Designing a nanobody against a halobacterial phage repressor

This site presents a binder with mixed chemistry. Hydrophobic and aromatic side chains sit beside acidic ones on its helices, while its loops offer arginines, histidines and exposed backbone. Covering the oily parts releases water, but any polar group buried along the way needs a new partner.

The target is a phage repressor protein from Halobacteria, possibly a single domain of it: MRPTPGWMTMTDLVILEFLNDYNLELAPKPLYRNLNRHGHDIGYSTVRGRLPELAEKGLLVKDSDGYYQLSDLGREYLTGDIDADELEDA

The starting binder is a nanobody: EVQLVESGGGLVQPGGSLTLSCAASGSTSGISIMAWYRQAPGKKRELVAGIARSGPANYMDSVKGRFTISRDNAKNSVYLQMNSLRAEDTAVYYCAAYTFRPGLSLYWGQGTLVTVSS

A model of the two together, with the target as the first chain:
Amino acid sequence: MRPTPGWMTMTDLVILEFLNDYNLELAPKPLYRNLNRHGHDIGYSTVRGRLPELAEKGLLVKDSDGYYQLSDLGREYLTGDIDADELEDA
Amino acid sequence: EVQLVESGGGLVQPGGSLTLSCAASGSTSGISIMAWYRQAPGKKRELVAGIARSGPANYMDSVKGRFTISRDNAKNSVYLQMNSLRAEDTAVYYCAAYTFRPGLSLYWGQGTLVTVSS
């Protein structure tokens, strides 16, 4: 078990694990729709607001078309190759 | 289908401790995140803590340092160690599982009551 950085939310963890599990790149609206497909209640504004924050921290990469995917740093964080202390100072 | 069975709730005095357990069964290979939520009377259900299969654990601010979530992936089980309990922690606690296979779903247990009272 590894505590998340103080700035990270549960929504962030859901987004990161989802993109890692499916190895996807998605724009904000399709990502929101897939997260809520089966009765989740995560708002679109919440998902859309977290994606730029995760990209700013280096955990996601945003392309020129507005698609987000998990970065190499994001994968390293999820696998435990880096820890929360390394993300707190970013 | 995923089934979640909680245990460990009960009556405890302020300052006391409890451990909640939740075992998942059924189609468990798709479970990514397991979590504990709680709902006090008259309030919305709120996330208490969540833990990913990969290890990261997230806590709501009011429980940081008092509660610890842990997970046994081989047993498809999640645990919540609750220390330094307060009256404000009184609620029905629900186990939840986020699955991504075959599609994104959120499964809930039936809930276990935790009462913190002198």
């Amino acid at each position: 078990m590894r505590p998340t950085p103080g700035w990270m939310t549960m929504t962030d963890l859901v987004i990161l694990e989802f993109l890692n599990d499916y190895n996807l790149e998605l724009a904000p609206k399709p990502l929101y729709r897939n997260l809520n497909r089966h009765g989740h209640d995560i708002g679109y504004s919440t998902v859309r607001g977290r994606l730029p924050e995760l990209a700013e921290k280096g955990l996601l990469v945003k392309d020129s078309d507005g698609y987000y995917q998990l970065s190499d740093l994001g994968r390293e964080y999820l696998t435990g190759d880096i820890d929360a202390d390394e993300l707190e100072d970013a | 289908e995923v089934q979640l069975v909680e245990s460990g709730g009960g009556l405890v005095q302020p300052g006391g401790s409890l451990t909640l357990s939740c075992a998942a069964s059924g189609s468990t290979s798709g479970i990514s995140i397991m979590a504990w939520y709680r709902q006090a009377p008259g309030k919305k259900r709120e996330l208490v803590a969540g833990i990913a299969r990969s290890g990261p654990a997230n806590y709501m601010d009011s429980v940081k340092g008092r509660f610890t979530i842990s997970r046994d992936n081989a047993k498809n089980s999640v645990y919540l160690q609750m220390n330094s309990l307060r009256a404000e922690d009184t609620a029905v606690y629900y186990c939840a599982a986020y699955t991504f296979r075959p599609g994104l779903s959120l499964y809930w247990g039936q809930g276990t009551l935790v009462t913190v009272s002198s």

All structures here are computed, and each verdict on binding reflects a structure prediction model's assessment of the interface, with nothing measured. Residues are numbered sequentially along each chain, not by an antibody scheme. Every edit is in the binder and is made on the incumbent, the best design so far.

At the start, the binder's CDR2 loop lies along the target's N-terminus, and its CDR3 loop reaches target F18, D21, Y22 and H40. Binder I33, in CDR1, rests on target M10, L13, V14 and E17.

What does S32T + S54A + N58D + F100L do?

Prediction: The calculation disfavors it, and no reliable pose emerges. Alanine lacks the hydroxyl that binder S54 offers target E17 and L78, and leucine replaces a ring lying against target F18 and Y22. Either loss could matter, but the edits cannot be separated.

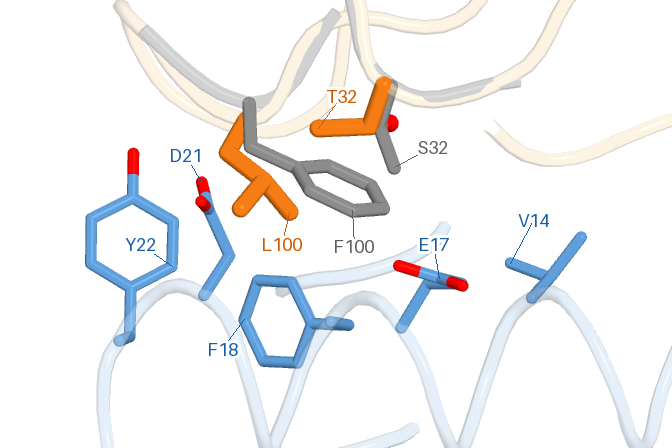
F100L and S32T, overlaid on the earlier pose near target V14, E17, F18, D21 and Y22, with old side chains gray, new ones orange and target residues blue. Only one of the repeated predictions is pictured each time, with dashes for its possible hydrogen bonds; the text follows the consensus of the predictions, so the two can differ.

How does S54T + P56Y fare in CDR2?

Prediction: It is predicted to weaken binding greatly. Binder P56 nestles against target R2, L13 and Y77, where tyrosine may be too bulky, and threonine adds a methyl beside a hydrogen-bonding hydroxyl. The variant's placement is uncertain, so crowding is only an inference.

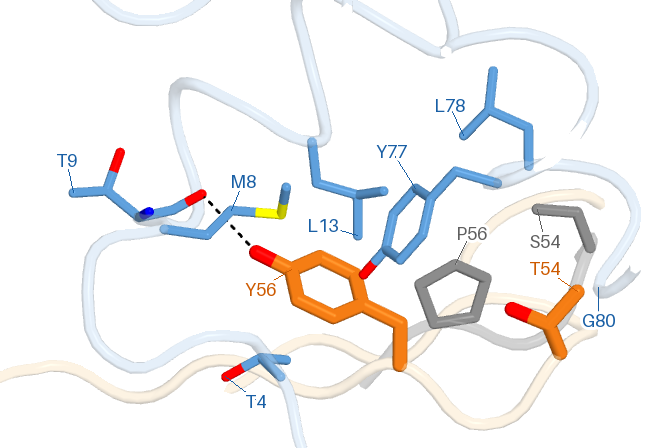
P56Y and S54T near target T4, L13, Y77 and L78.

What about P102D alone, in CDR3?

Prediction: The predicted effect is negative. Binder P102 only grazes target Y22, and the variant has no dependable pose, so contacts do not explain the result.

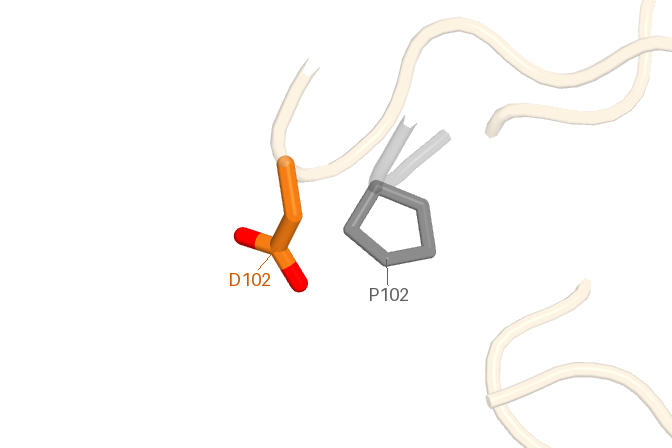
P102D, with no target residue close enough to be drawn.

What happens with A57N + Y59L in CDR2?

Prediction: Predicted affinity is lower. Binder A57 pairs its backbone with those of target R2 and T4, while binder Y59 brushes target M1. New side chains might disturb that pairing indirectly, but the modelled complex is too uncertain to tell.

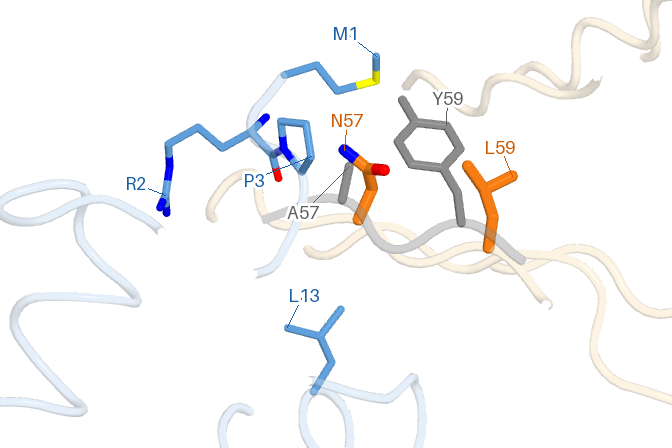
A57N and Y59L near target M1, R2, P3 and L13.

How does the single edit P56V compare?

Prediction: It is computed to be unfavorable, with no trustworthy pose. Valine keeps a small hydrophobic group at the position facing target L13 and Y77, but gives up proline's backbone restraint, perhaps without adding enough contact in return.

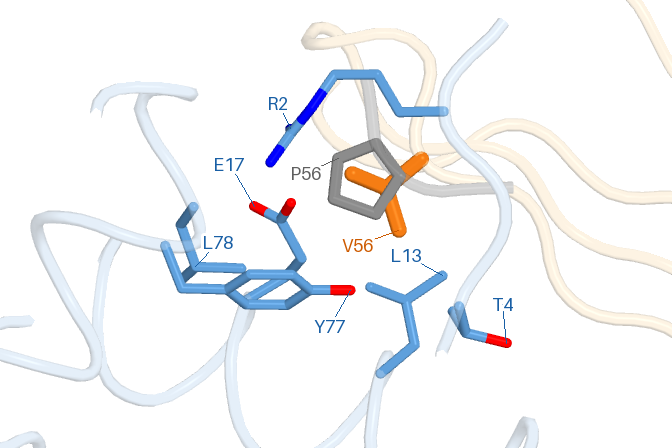
P56V among target R2, L13, Y77 and L78.

What comes of S54Q + F100I?

Prediction: The calculation strongly disfavors the pair and cannot place the variant reliably. Glutamine may be too long to reproduce serine's hydrogen bonds to target E17 and L78, and isoleucine lacks the flat face that phenylalanine presents to the target helix.

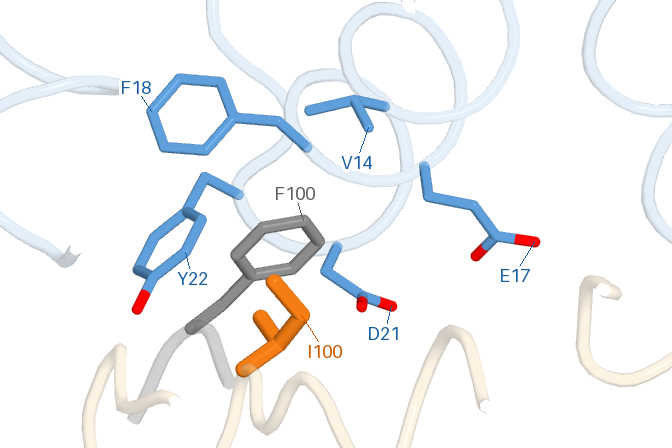
F100I beside target E17, F18, D21 and Y22.

Where does P56E + L106Q lead?

Prediction: Predicted affinity is much lower, and the binding geometry is unresolved. Both edits put polar groups at packing positions, one facing target L13 and Y77, the other target H40. Stripping water from those groups is a plausible cost.

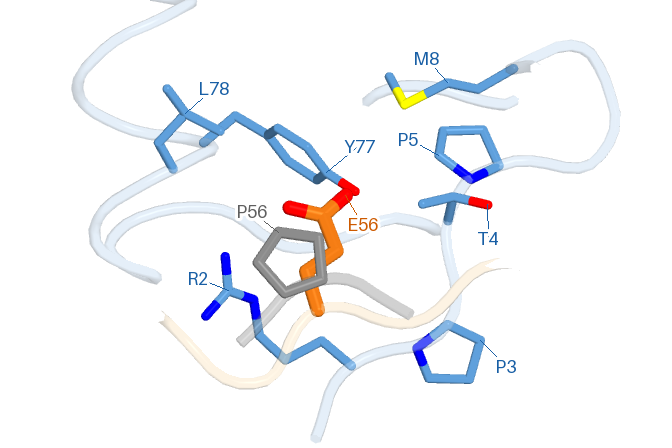
P56E, overlaid on the earlier pose near target R2, T4, Y77 and L78.

What is the effect of A57H + S105L?

Prediction: The predicted effect is strongly negative. Histidine enters the segment paired with the target's N-terminus, and leucine replaces a serine that skims target H38 and H40. Without a credible pose, the cause stays open. The starting design remains the incumbent.

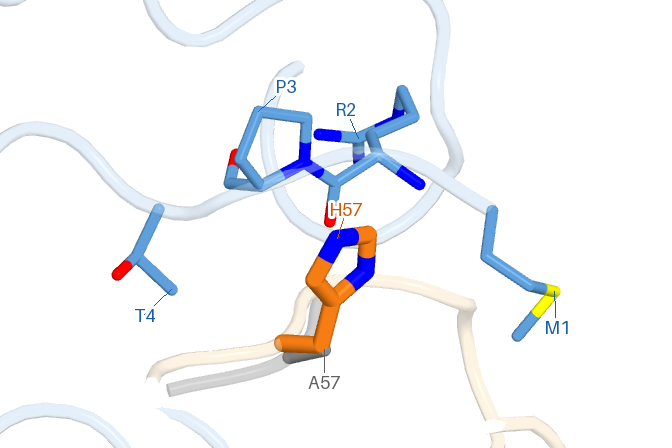
A57H alongside target M1, R2, P3 and T4.

How does P56I + A57F + N58L + G103L fare?

Prediction: It is predicted to strengthen binding and becomes the incumbent. Binder I56 keeps proline's contacts and adds target L78, while F57 extends over target R2 and P3 with the backbone pairing intact. Binder L58 trades asparagine's hydrogen bonds for packing against target T4, M10 and L13, and binder L103 finds no steady partner. Broader hydrophobic coverage may outweigh the lost bond from binder S54 to target E17, though no single edit can take the credit.

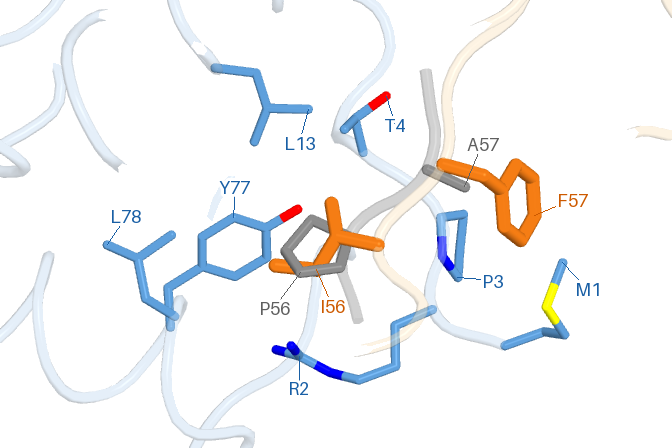
P56I and A57F near target M1, R2, P3, L13, Y77 and L78.

What does I51M + A52G + S105G + L106R do?

Prediction: It is computed to be unfavorable. Contacts change little at the first three positions. Binder R106, however, loses leucine's backbone hydrogen bond to target H38 and its packing against target G39 and H40. Binder L104 also stops packing against that H40, suggesting that this end of CDR3 loosens.

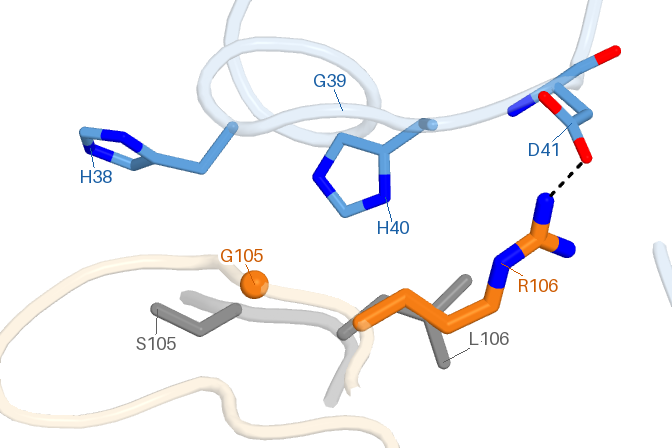
L106R and S105G beside target H38, G39, H40 and D41.

What about I56T + F57L in CDR2?

Prediction: The pair is predicted to weaken binding. Threonine gains a hydrogen bond to target R2 but loses target L78, and leucine no longer covers target P3. Binder S54 regains its bond to target E17, while binder L58 slips off target L13. The extra hydrogen bonds apparently do not repay the lost packing.

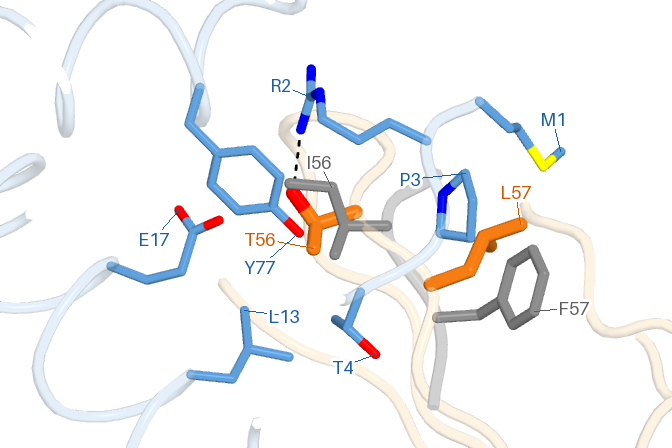
I56T and F57L near target M1, R2, P3, L13 and Y77.

What happens with R101A + S105R in CDR3?

Prediction: The calculation favors it, and both edits carry forward. Binder A101 gives up a salt bridge to target D21 and sits against target D21 and Y22, while R105 only brushes target H38. Nearby, the backbone of binder L104 gains hydrogen bonds to target Y22 and H38. The benefit may come from how the loop settles, since salt bridges near water often contribute little.

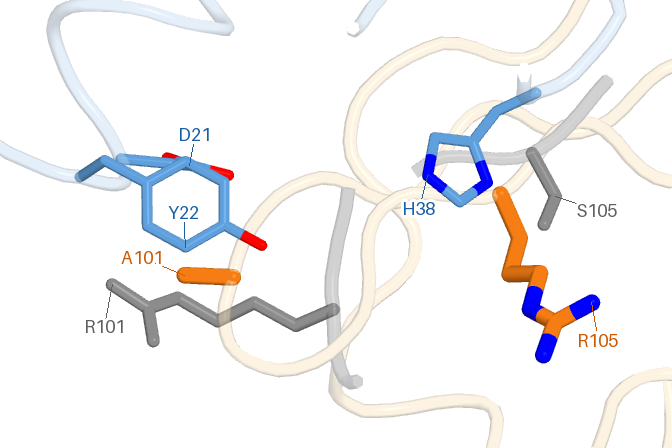
R101A and S105R with target D21, Y22 and H38.

How does Y98N + F100V + A101L + R105Q compare?

Prediction: Predicted affinity is far lower. Binder N98 loses tyrosine's packing against target M10 and V14, and V100 no longer reaches target V14 or E17. Binder L104 also loses its new backbone bonds. Shrinking both aromatic residues probably leaves the target helix poorly covered, although the other edits may contribute.

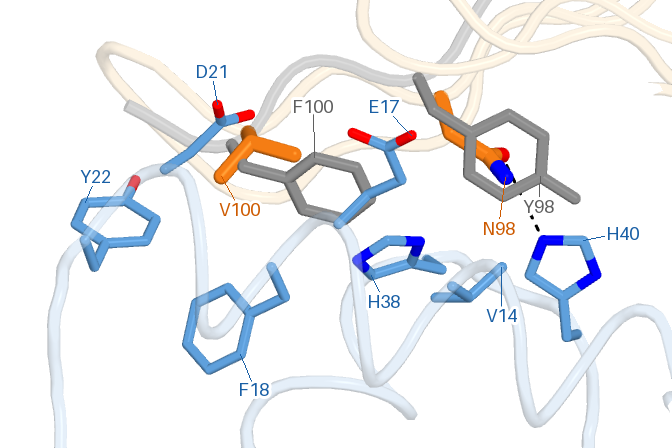
F100V and Y98N near target V14, E17, F18, Y22 and H40.

What comes of F57A + P102D?

Prediction: The predicted effect is positive, making this the incumbent. Alanine sheds side-chain packing but preserves the backbone pairing with target R2 and T4. Binder D102 exchanges proline's backbone bond to target Y22 for hydrogen bonds to target H38, and binder L103 now lies against target F18 and bonds to target Y22 through its backbone. P102D alone is disfavored in the starting design, so its value may depend on the remodelled CDR3 or on its companion edit.

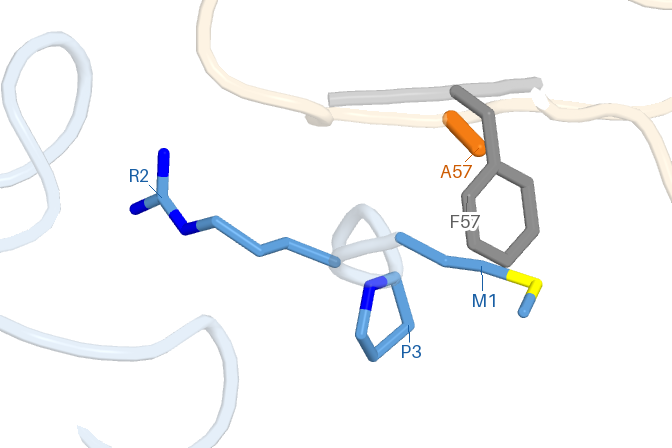
F57A beside target M1, R2 and P3.

Where does I56R + D102S lead?

Prediction: It is computed to be highly unfavorable, and no convincing pose remains. Arginine brings positive charge to a position that touches target R2, Y77 and L78, while serine may not sustain aspartate's hold on target H38. Either could be responsible.

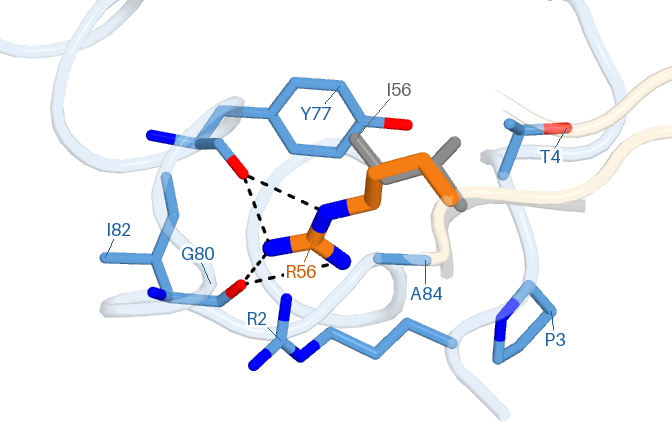
I56R near target R2, T4, Y77 and I82.

What does I56L do by itself?

Prediction: Predicted affinity is higher, and leucine is kept. It retains isoleucine's contacts with target R2, Y77 and L78 and adds target T4, to which binder A57 gains a backbone hydrogen bond. The two side chains are isomers, so the advantage probably lies in shape, with leucine branching farther from the backbone.

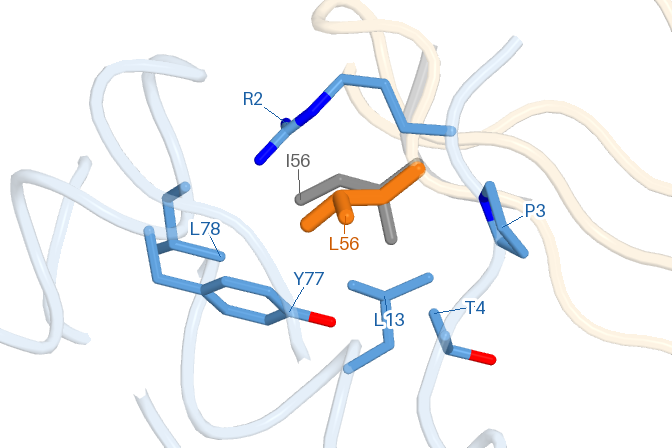
I56L among target R2, T4, L13, Y77 and L78.

How does L56I + T99V + D102P + L103G fare?

Prediction: It is predicted to weaken binding sharply, so the incumbent stands. Isoleucine trades target T4 for L13, proline loses the hydrogen bonds to target H38, and glycine gives up leucine's packing against target F18, Y22 and R37. Binder position 99 has no steady contact either way. The result agrees with the preference for L56 and suggests that binder D102 and L103 matter too.

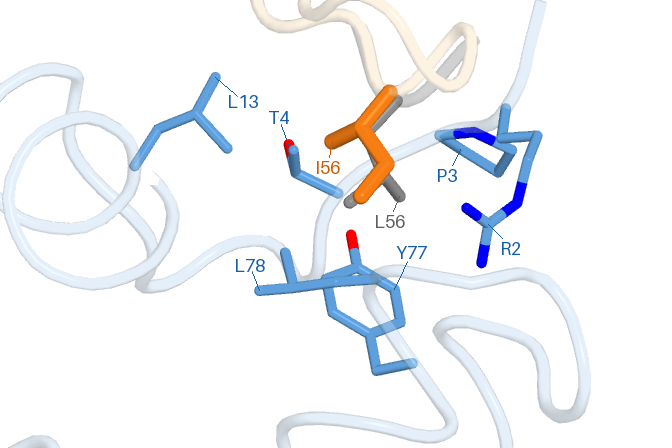
L56I among target R2, T4, L13, Y77 and L78.

The best design overall is the I56L variant, which differs from the start by P56L + N58L + R101A + P102D + G103L + S105R. Its predicted binding is far stronger than the starting design's, and its interface is modelled with confidence.

Its sequence is: EVQLVESGGGLVQPGGSLTLSCAASGSTSGISIMAWYRQAPGKKRELVAGIARSGLALYMDSVKGRFTISRDNAKNSVYLQMNSLRAEDTAVYYCAAYTFADLLRLYWGQGTLVTVSS

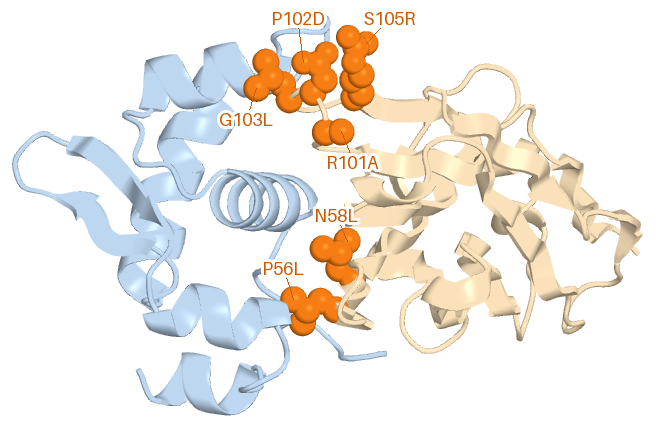
The final complex, with the target pale blue, the binder pale orange and side chains that differ from the start as orange spheres.

So what does this target want? In CDR2, the predictions favor backbone pairing of binder G55 and A57 with the target's N-terminus, and alanine is enough at 57. Leucine is the preferred residue tried at binder 56, against target R2, T4, Y77 and L78. The favored design also has L58 covering target M10 and L13, and a small hydroxyl, S54, bonding to the backbone of target L78.

Over the target helix that runs through M10 and Y22, the predictions favor keeping hydrophobic cover from binder I33 and L47 and the aromatic rings of binder Y98 and F100. Farther along CDR3, they favor a combination: a small A101, D102 and R105 hydrogen-bonding to target H38, L103 against target F18 and Y22, and leucines at 104 and 106 against target H40.

The calculations disfavor variants that put charged, polar or aromatic residues at binder 56, replace S54, shrink the aromatic pair or make position 106 polar. Those warnings all come from combined edits, so they are less certain than the single-edit comparisons at 56, which put valine behind proline and leucine ahead of isoleucine.